# Fitting a nanobody to a greasy patch among charges

How can one binder cover exposed hydrophobic side chains while accommodating the arginines and acids beside them? That is the problem posed by a mostly helical site on a three-helix bundle dimerization domain-containing protein from an unclassified Amycolatopsis. Every structure and binding effect described here is computed, not measured.

Target: MTQQIGMDELTAREEDFGFDALVARLVEEYGEGRRRDIERVVTAERERLSGAEVRSFLPVLAERAARDHLEMTSA

Starting nanobody: QVQLQESGGGLVQAGGSLRVSCAASGRTSSIEDVAWFRQAPGKEREFLAAMLGDRYILYGDSVRGRFTISRDYAKNSVDLQLDGLRPEDTAVYYCAASTERVYGLSESDFSYWGQGTQVTVSS

Predicted complex (target, then binder):
Amino acid sequence: MTQQIGMDELTAREEDFGFDALVARLVEEYGEGRRRDIERVVTAERERLSGAEVRSFLPVLAERAARDHLEMTSA
Amino acid sequence: QVQLQESGGGLVQAGGSLRVSCAASGRTSSIEDVAWFRQAPGKEREFLAAMLGDRYILYGDSVRGRFTISRDYAKNSVDLQLDGLRPEDTAVYYCAASTERVYGLSESDFSYWGQGTQVTVSS
Repeated sequence: MTQQIGMDELTAREEDFGFDALVARLVEEYGEGRRRDIERVVTAERERLSGAEVRSFLPVLAERAARDHLEMTSA
Repeated sequence: QVQLQESGGGLVQAGGSLRVSCAASGRTSSIEDVAWFRQAPGKEREFLAAMLGDRYILYGDSVRGRFTISRDYAKNSVDLQLDGLRPEDTAVYYCAASTERVYGLSESDFSYWGQGTQVTVSS
């Protein structure tokens, strides 16, 4: 199966990779038991940031928001 | 409250360097996030670099590799080293701060602003 890759699609794949890496790091840090919550909050942050014009910062901004959420719900 | 004052701007030839500084005063322990922006005539303010808490350093795509943000704890300042300057870097450079954690890097995310320092790069 041949996949066509344009510049927009290539950028989207880089962004997907960055968010996948974020989830992996958070699961390693907070534990496998938090995986579902981590995936849910990271997905919500991707949606919140979907309209941003500058895309390279989105995983970092999402990480900050996700960590704050996870810390609030850990008690 | 927090007050910010930029310094270090000036006139420099293309290829040159400048260091701009953002000095903070007032309740500086309440500052959570600091950023540098710039604004050329007739353009929107452009994000350049940020220190978000003590964990994240971010750079805008147009300045990555040429500008370096750093903190000088002795002067209680956040500096931006501007290397490889080009005429298109000519702008007023603004320091901005927030006392709350920001989750975006637009000018509306920061509540405190300096007056700006002019950087002019000649060809």

Numbering runs sequentially along each chain, not by an antibody scheme. Edits always change the binder, and each mutant is compared with the working design, the best so far.

## Y56W

The binder's Tyr56, in CDR2, lies against the target's Val60, Glu63 and Arg64 and hydrogen-bonds to Glu63. Does Y56W strengthen the predicted hold?

No, it stays roughly where it was, and tyrosine remains. Tryptophan also reaches the target's Arg67 but loses the hydrogen bond, perhaps an even trade.

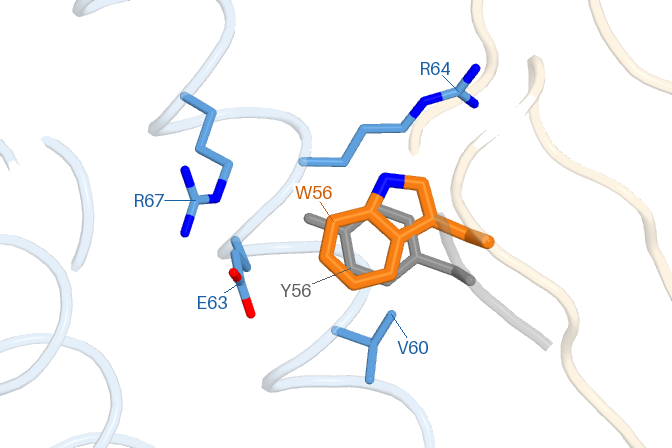
Y56W by the target's Val60, Glu63, Arg64 and Arg67, with the old side chain gray, the new orange and target residues blue. Here and below, any dashes link polar atoms that lie close in one sampled model; only those that persist from model to model count as bonds in the text.

## R101Q

The binder's Arg101, in CDR3, rests against the target's like-charged Arg64 and forms a salt bridge with its Asp68. Is R101Q an improvement or a regression?

A predicted regression, with no reliable placement on the target. Losing the salt bridge probably outweighs any relief from repulsion.

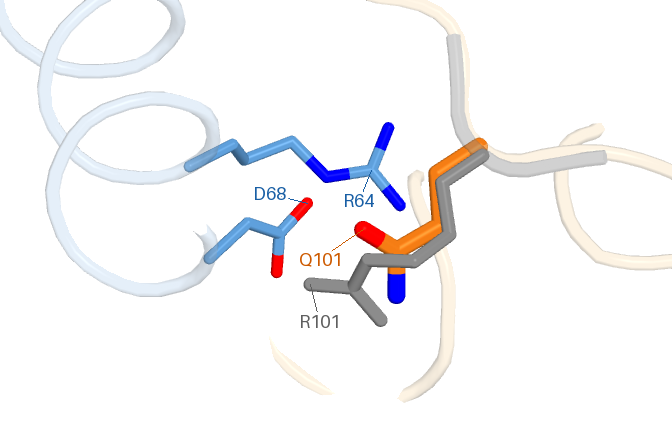
R101Q near the target's Arg64 and Asp68.

## R55V

The binder's Arg55, in CDR2, touches the target's Arg67, another positive charge. How does R55V compare in predicted affinity?

It matches the working design closely and is not adopted. Valine makes no lasting contact, so lost packing may offset lost repulsion.

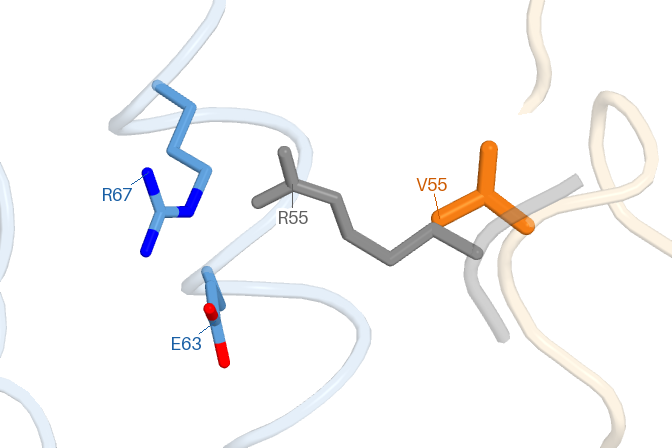
R55V near the target's Glu63 and Arg67.

## L58W

The binder's Leu58, in CDR2, covers the target's Phe57 and Val60. If we introduce L58W, does predicted binding go down?

Yes, it drops, and the complex becomes uncertain. The double ring may be too bulky for this patch.

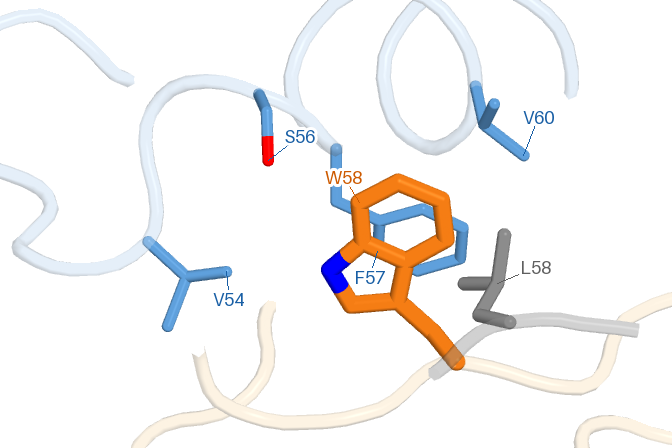
L58W by the target's Val54, Ser56, Phe57 and Val60.

## D33W/G53W/Y56I

The binder's Asp33, in CDR1, pairs with the target's Arg64, which Gly53 grazes and Tyr56 leans on. What should D33W/G53W/Y56I do to engagement?

Weaker engagement is predicted, without a dependable pose. The lost salt bridge and added bulk are both suspects, but no edit is isolated.

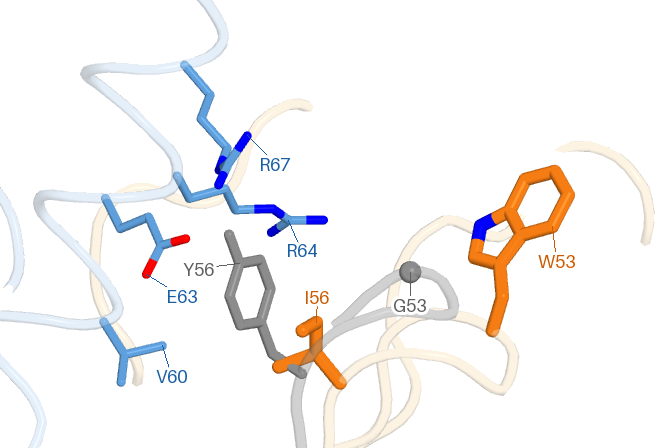
Y56I and G53W, laid onto the earlier pose, by the target's Val60, Glu63, Arg64 and Arg67.

## Y56L/I57T

The binder's Tyr56 still spans the target's Val60, Glu63 and Arg64, while neighboring Ile57 makes no steady contact. Does Y56L/I57T leave binding intact?

Yes, predicted binding improves, and this becomes the working design. Leucine touches only the target's Val60, and threonine nothing consistently. The binder's own Arg64 replaces its Phe47 and Leu105 against the target's Phe57, and its Arg55 no longer crowds the target's Arg67. These contacts do not clearly explain the gain or credit either edit.

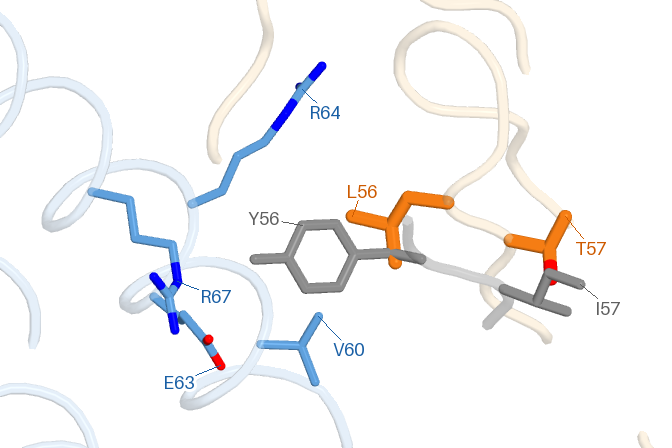
Y56L/I57T near the target's Val60, Glu63, Arg64 and Arg67.

## Y59L/G104K

The binder's Tyr59 (CDR2) and Gly104 (CDR3) just brush the target's Phe57 and Leu61, respectively. Does Y59L/G104K strengthen the hold?

No, predicted binding weakens and the pose is unresolved. Lysine may suit these hydrophobic surroundings poorly, though either edit could disturb its loop.

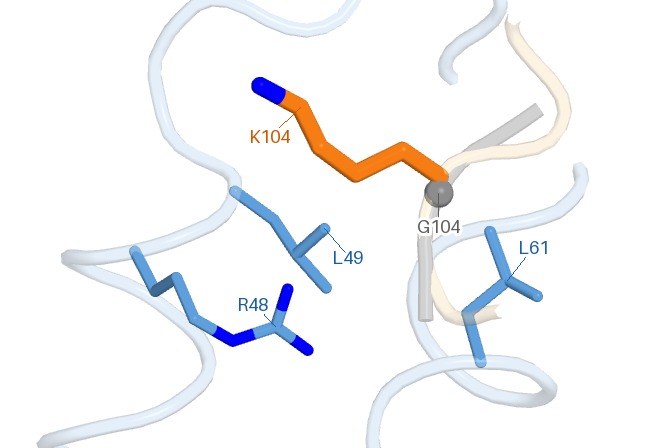
G104K near the target's Arg48, Leu49 and Leu61.

## L58F/R101K/V102I

The binder's Leu58 covers the target's Phe57 and Val60, Arg101 pairs with its Asp68, and Val102 makes a backbone hydrogen bond to its Arg64. Is L58F/R101K/V102I an improvement or a regression?

A predicted improvement, and all three edits carry forward. The pose shifts: phenylalanine adds the target's Ser56, isoleucine adds its Phe57 while keeping the backbone bond, and lysine keeps the salt bridge without the close charge repulsion from its Arg64. The binder's Leu52 also reaches that Phe57, although its Asp61 and Tyr103 lose hydrogen bonds. Better hydrophobic coverage and less repulsion at position 101 may both contribute.

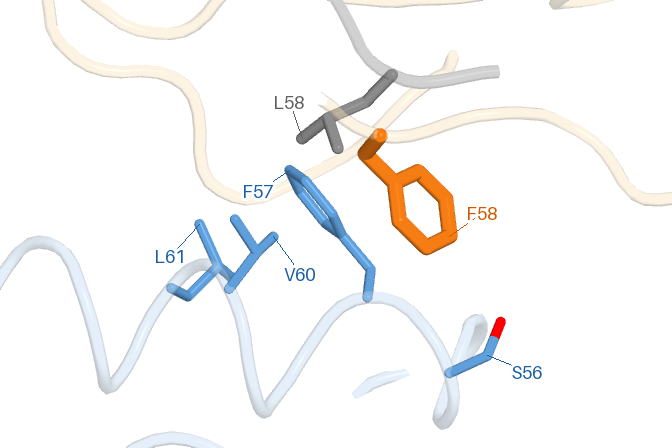
L58F by the target's Ser56, Phe57, Val60 and Leu61.

## Y103N

The binder's Tyr103, in CDR3, now lies against the target's Arg48 and Leu61. How does Y103N compare in predicted affinity?

It outperforms the working design and replaces it. Asparagine hydrogen-bonds to the target's Arg48 and touches its Leu49, suggesting that a small polar group suits this edge better than a ring.

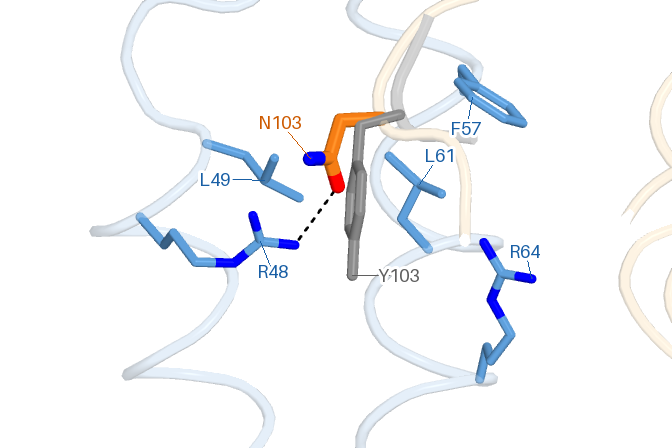
Y103N among the target's Arg48, Leu49, Phe57, Leu61 and Arg64.

## L52D

The binder's Leu52, in CDR2, nestles against the target's Phe57, Val60 and Arg64. If we introduce L52D, does predicted binding go down?

Yes, sharply, leaving no trustworthy pose. Despite the nearby arginine, burying a carboxylate against hydrophobic side chains is probably costly.

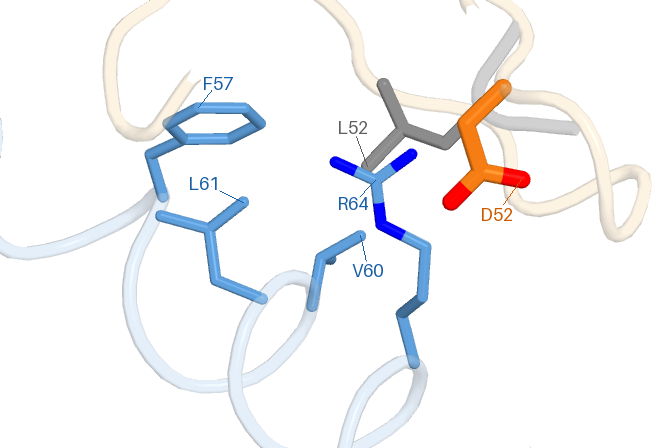
L52D, laid onto the earlier pose, by the target's Phe57, Val60, Leu61 and Arg64.

## L56F

The binder's Leu56 now touches the target's Glu63 and Arg64. What should L56F do to engagement?

Weaker engagement is predicted. The ring adds the target's Val60 and Arg67, but the binder's Leu52 and Phe58 both lose that valine. Bulk here may displace more useful packing.

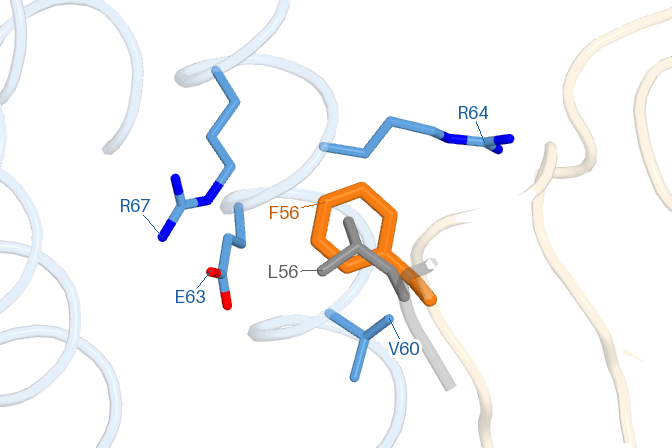
L56F by the target's Val60, Glu63, Arg64 and Arg67.

## K101V

The binder's Lys101 lies along the target's Arg64 and pairs with its Asp68. Does K101V leave binding intact?

No, predicted binding is severely impaired. Valine still touches that arginine but cannot form the salt bridge, the likely cause.

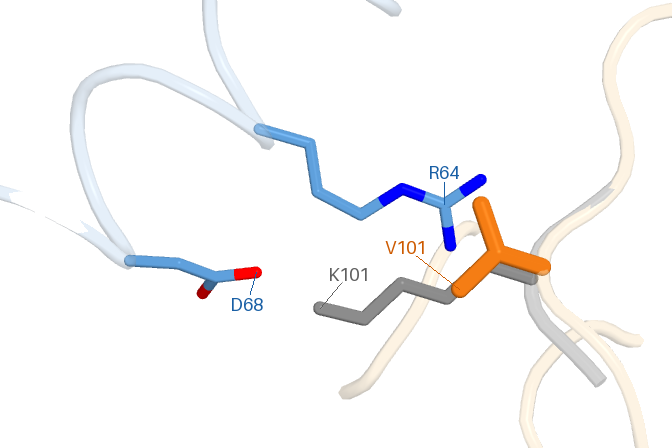
K101V near the target's Arg64 and Asp68.

## R55M

The binder's Arg55 is again near the target's Arg67 and now pairs with its Glu71. Does R55M strengthen the hold?

No, predicted binding is about the same, so arginine stays. Methionine finds no steady partner, and the attraction and repulsion it removes may cancel.

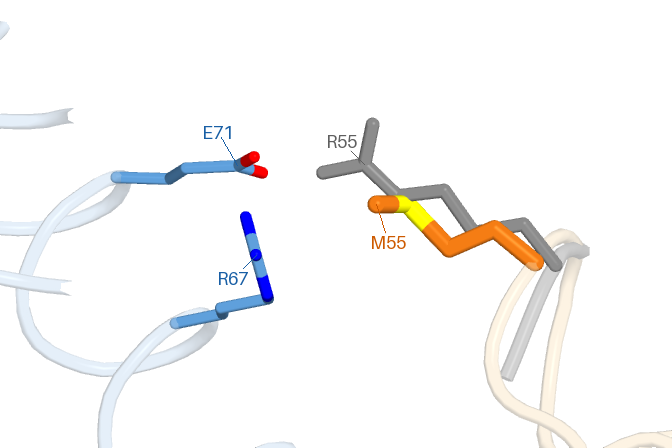
R55M near the target's Arg67 and Glu71.

## L52D/L105G

The binder's Leu52 contacts the target's Phe57, Val60 and Arg64, and Leu105, in CDR3, shares that phenylalanine. Is L52D/L105G an improvement or a regression?

A large predicted regression, with no settled pose. L52D alone was similarly damaging, so this says little about Leu105.

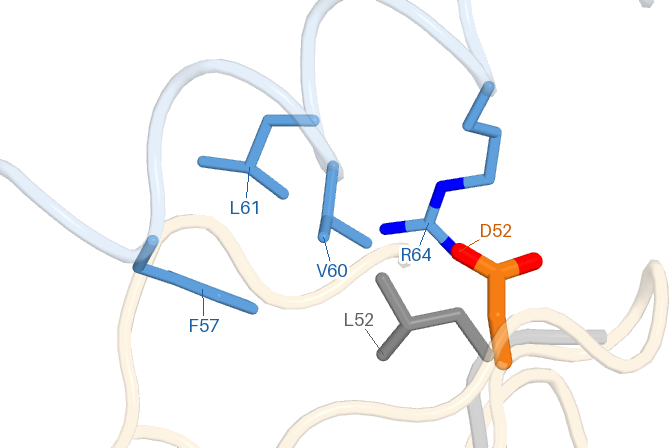
L52D, laid onto the earlier pose, near the target's Phe57, Val60, Leu61 and Arg64.

## K101L

The binder's Lys101 still meets the target's Arg64 and Asp68. How does K101L compare in predicted affinity?

It falls short. Leucine keeps only the arginine contact. It costs less than valine, perhaps because it is longer, but every neutral replacement tried here points to the value of the salt bridge.

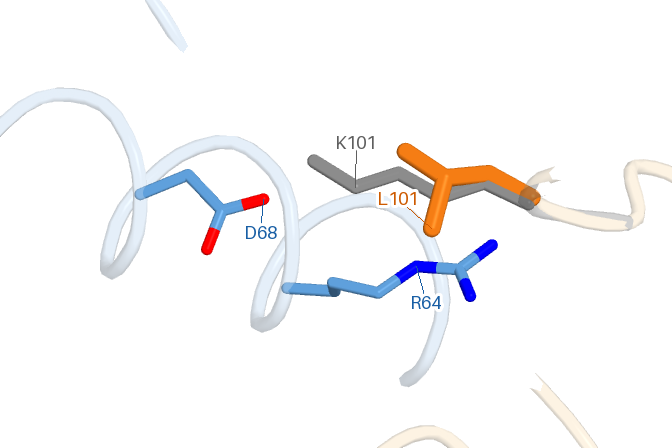
K101L by the target's Arg64 and Asp68.

## D33S/F58M

The binder's Asp33 pairs with the target's Arg64, and Phe58 covers its Ser56, Phe57 and Val60. If we introduce D33S/F58M, does predicted binding go down?

Yes, steeply, and no convincing pose emerges. A charge pair and an aromatic face vanish together, and either could be responsible.

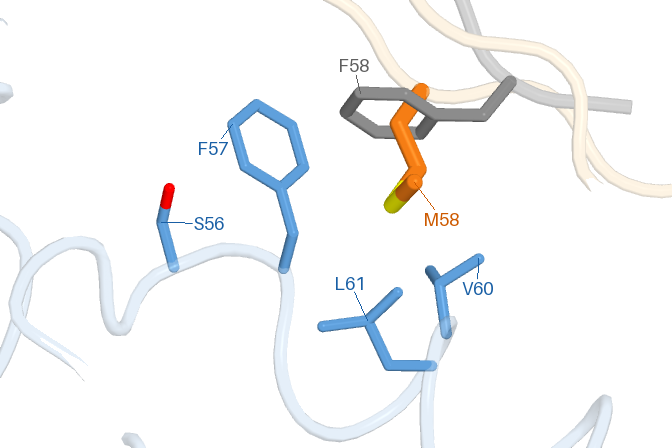
F58M by the target's Ser56, Phe57, Val60 and Leu61.

## L52W/F58K/N103I

The binder's Leu52 and Phe58 share the target's Phe57 and Val60, while Asn103 hydrogen-bonds to its Arg48. What should L52W/F58K/N103I do to engagement?

Much weaker engagement is predicted, and the placement is unreliable. Crowding, a charge on the hydrophobic patch and a lost hydrogen bond are all plausible causes.

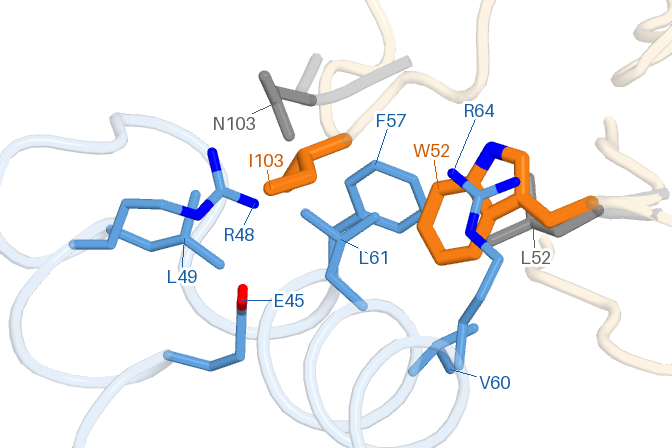
L52W and N103I, laid onto the earlier pose, among the target's Glu45, Arg48, Leu49, Phe57, Val60, Leu61 and Arg64.

## L52V

The binder's Leu52 still sits against the target's Phe57, Val60 and Arg64. Does L52V leave binding intact?

Yes, predicted binding improves, and the edit is kept. Valine retains all three contacts, and the binder's Leu56 regains the target's Val60. A smaller hydrophobe probably lets its neighbors settle closer.

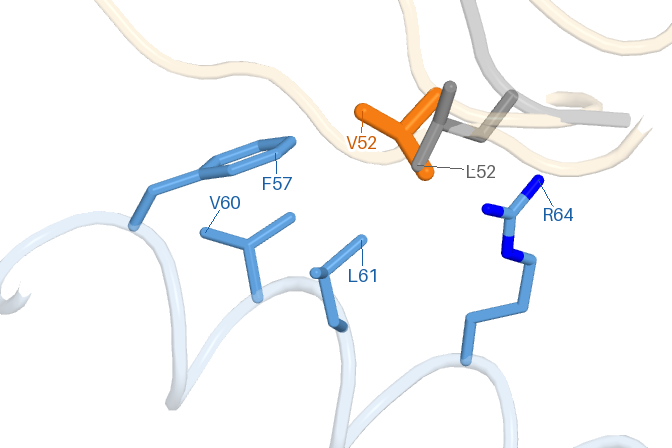
L52V by the target's Phe57, Val60, Leu61 and Arg64.

## What the target wants

The best design carries L52V/Y56L/I57T/L58F/R101K/V102I/Y103N. It is predicted to bind far better than the start, with a confidently modelled interface.

Final nanobody: QVQLQESGGGLVQAGGSLRVSCAASGRTSSIEDVAWFRQAPGKEREFLAAMVGDRLTFYGDSVRGRFTISRDYAKNSVDLQLDGLRPEDTAVYYCAASTEKINGLSESDFSYWGQGTQVTVSS

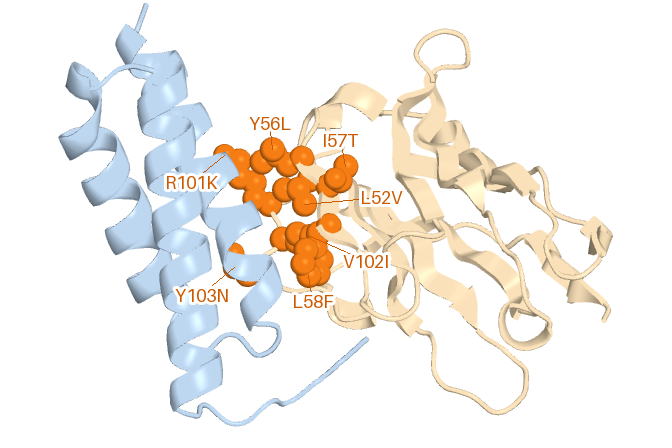
The final complex, with the target pale blue, the binder pale orange and changed side chains as orange spheres.

The predictions favor closely fitted hydrophobic cover for the target's Phe57 and Val60, supplied by the binder's Val52, Leu56, Phe58, Ile102 and Leu105. Around it, they favor a positive side chain at binder position 101 for the target's Asp68 and a small hydrogen-bonding one at 103 for its Arg48. The target's Arg64 takes a backbone hydrogen bond from binder position 102 and a salt bridge from Asp33, which seems worth keeping although it was never changed alone. Binder position 55 is tolerant.

They disfavor an acid at binder position 52, a neutral residue at 101, tryptophan at 58 and phenylalanine in place of Leu56. At this site, fit and charge pairing appear to matter more than added bulk.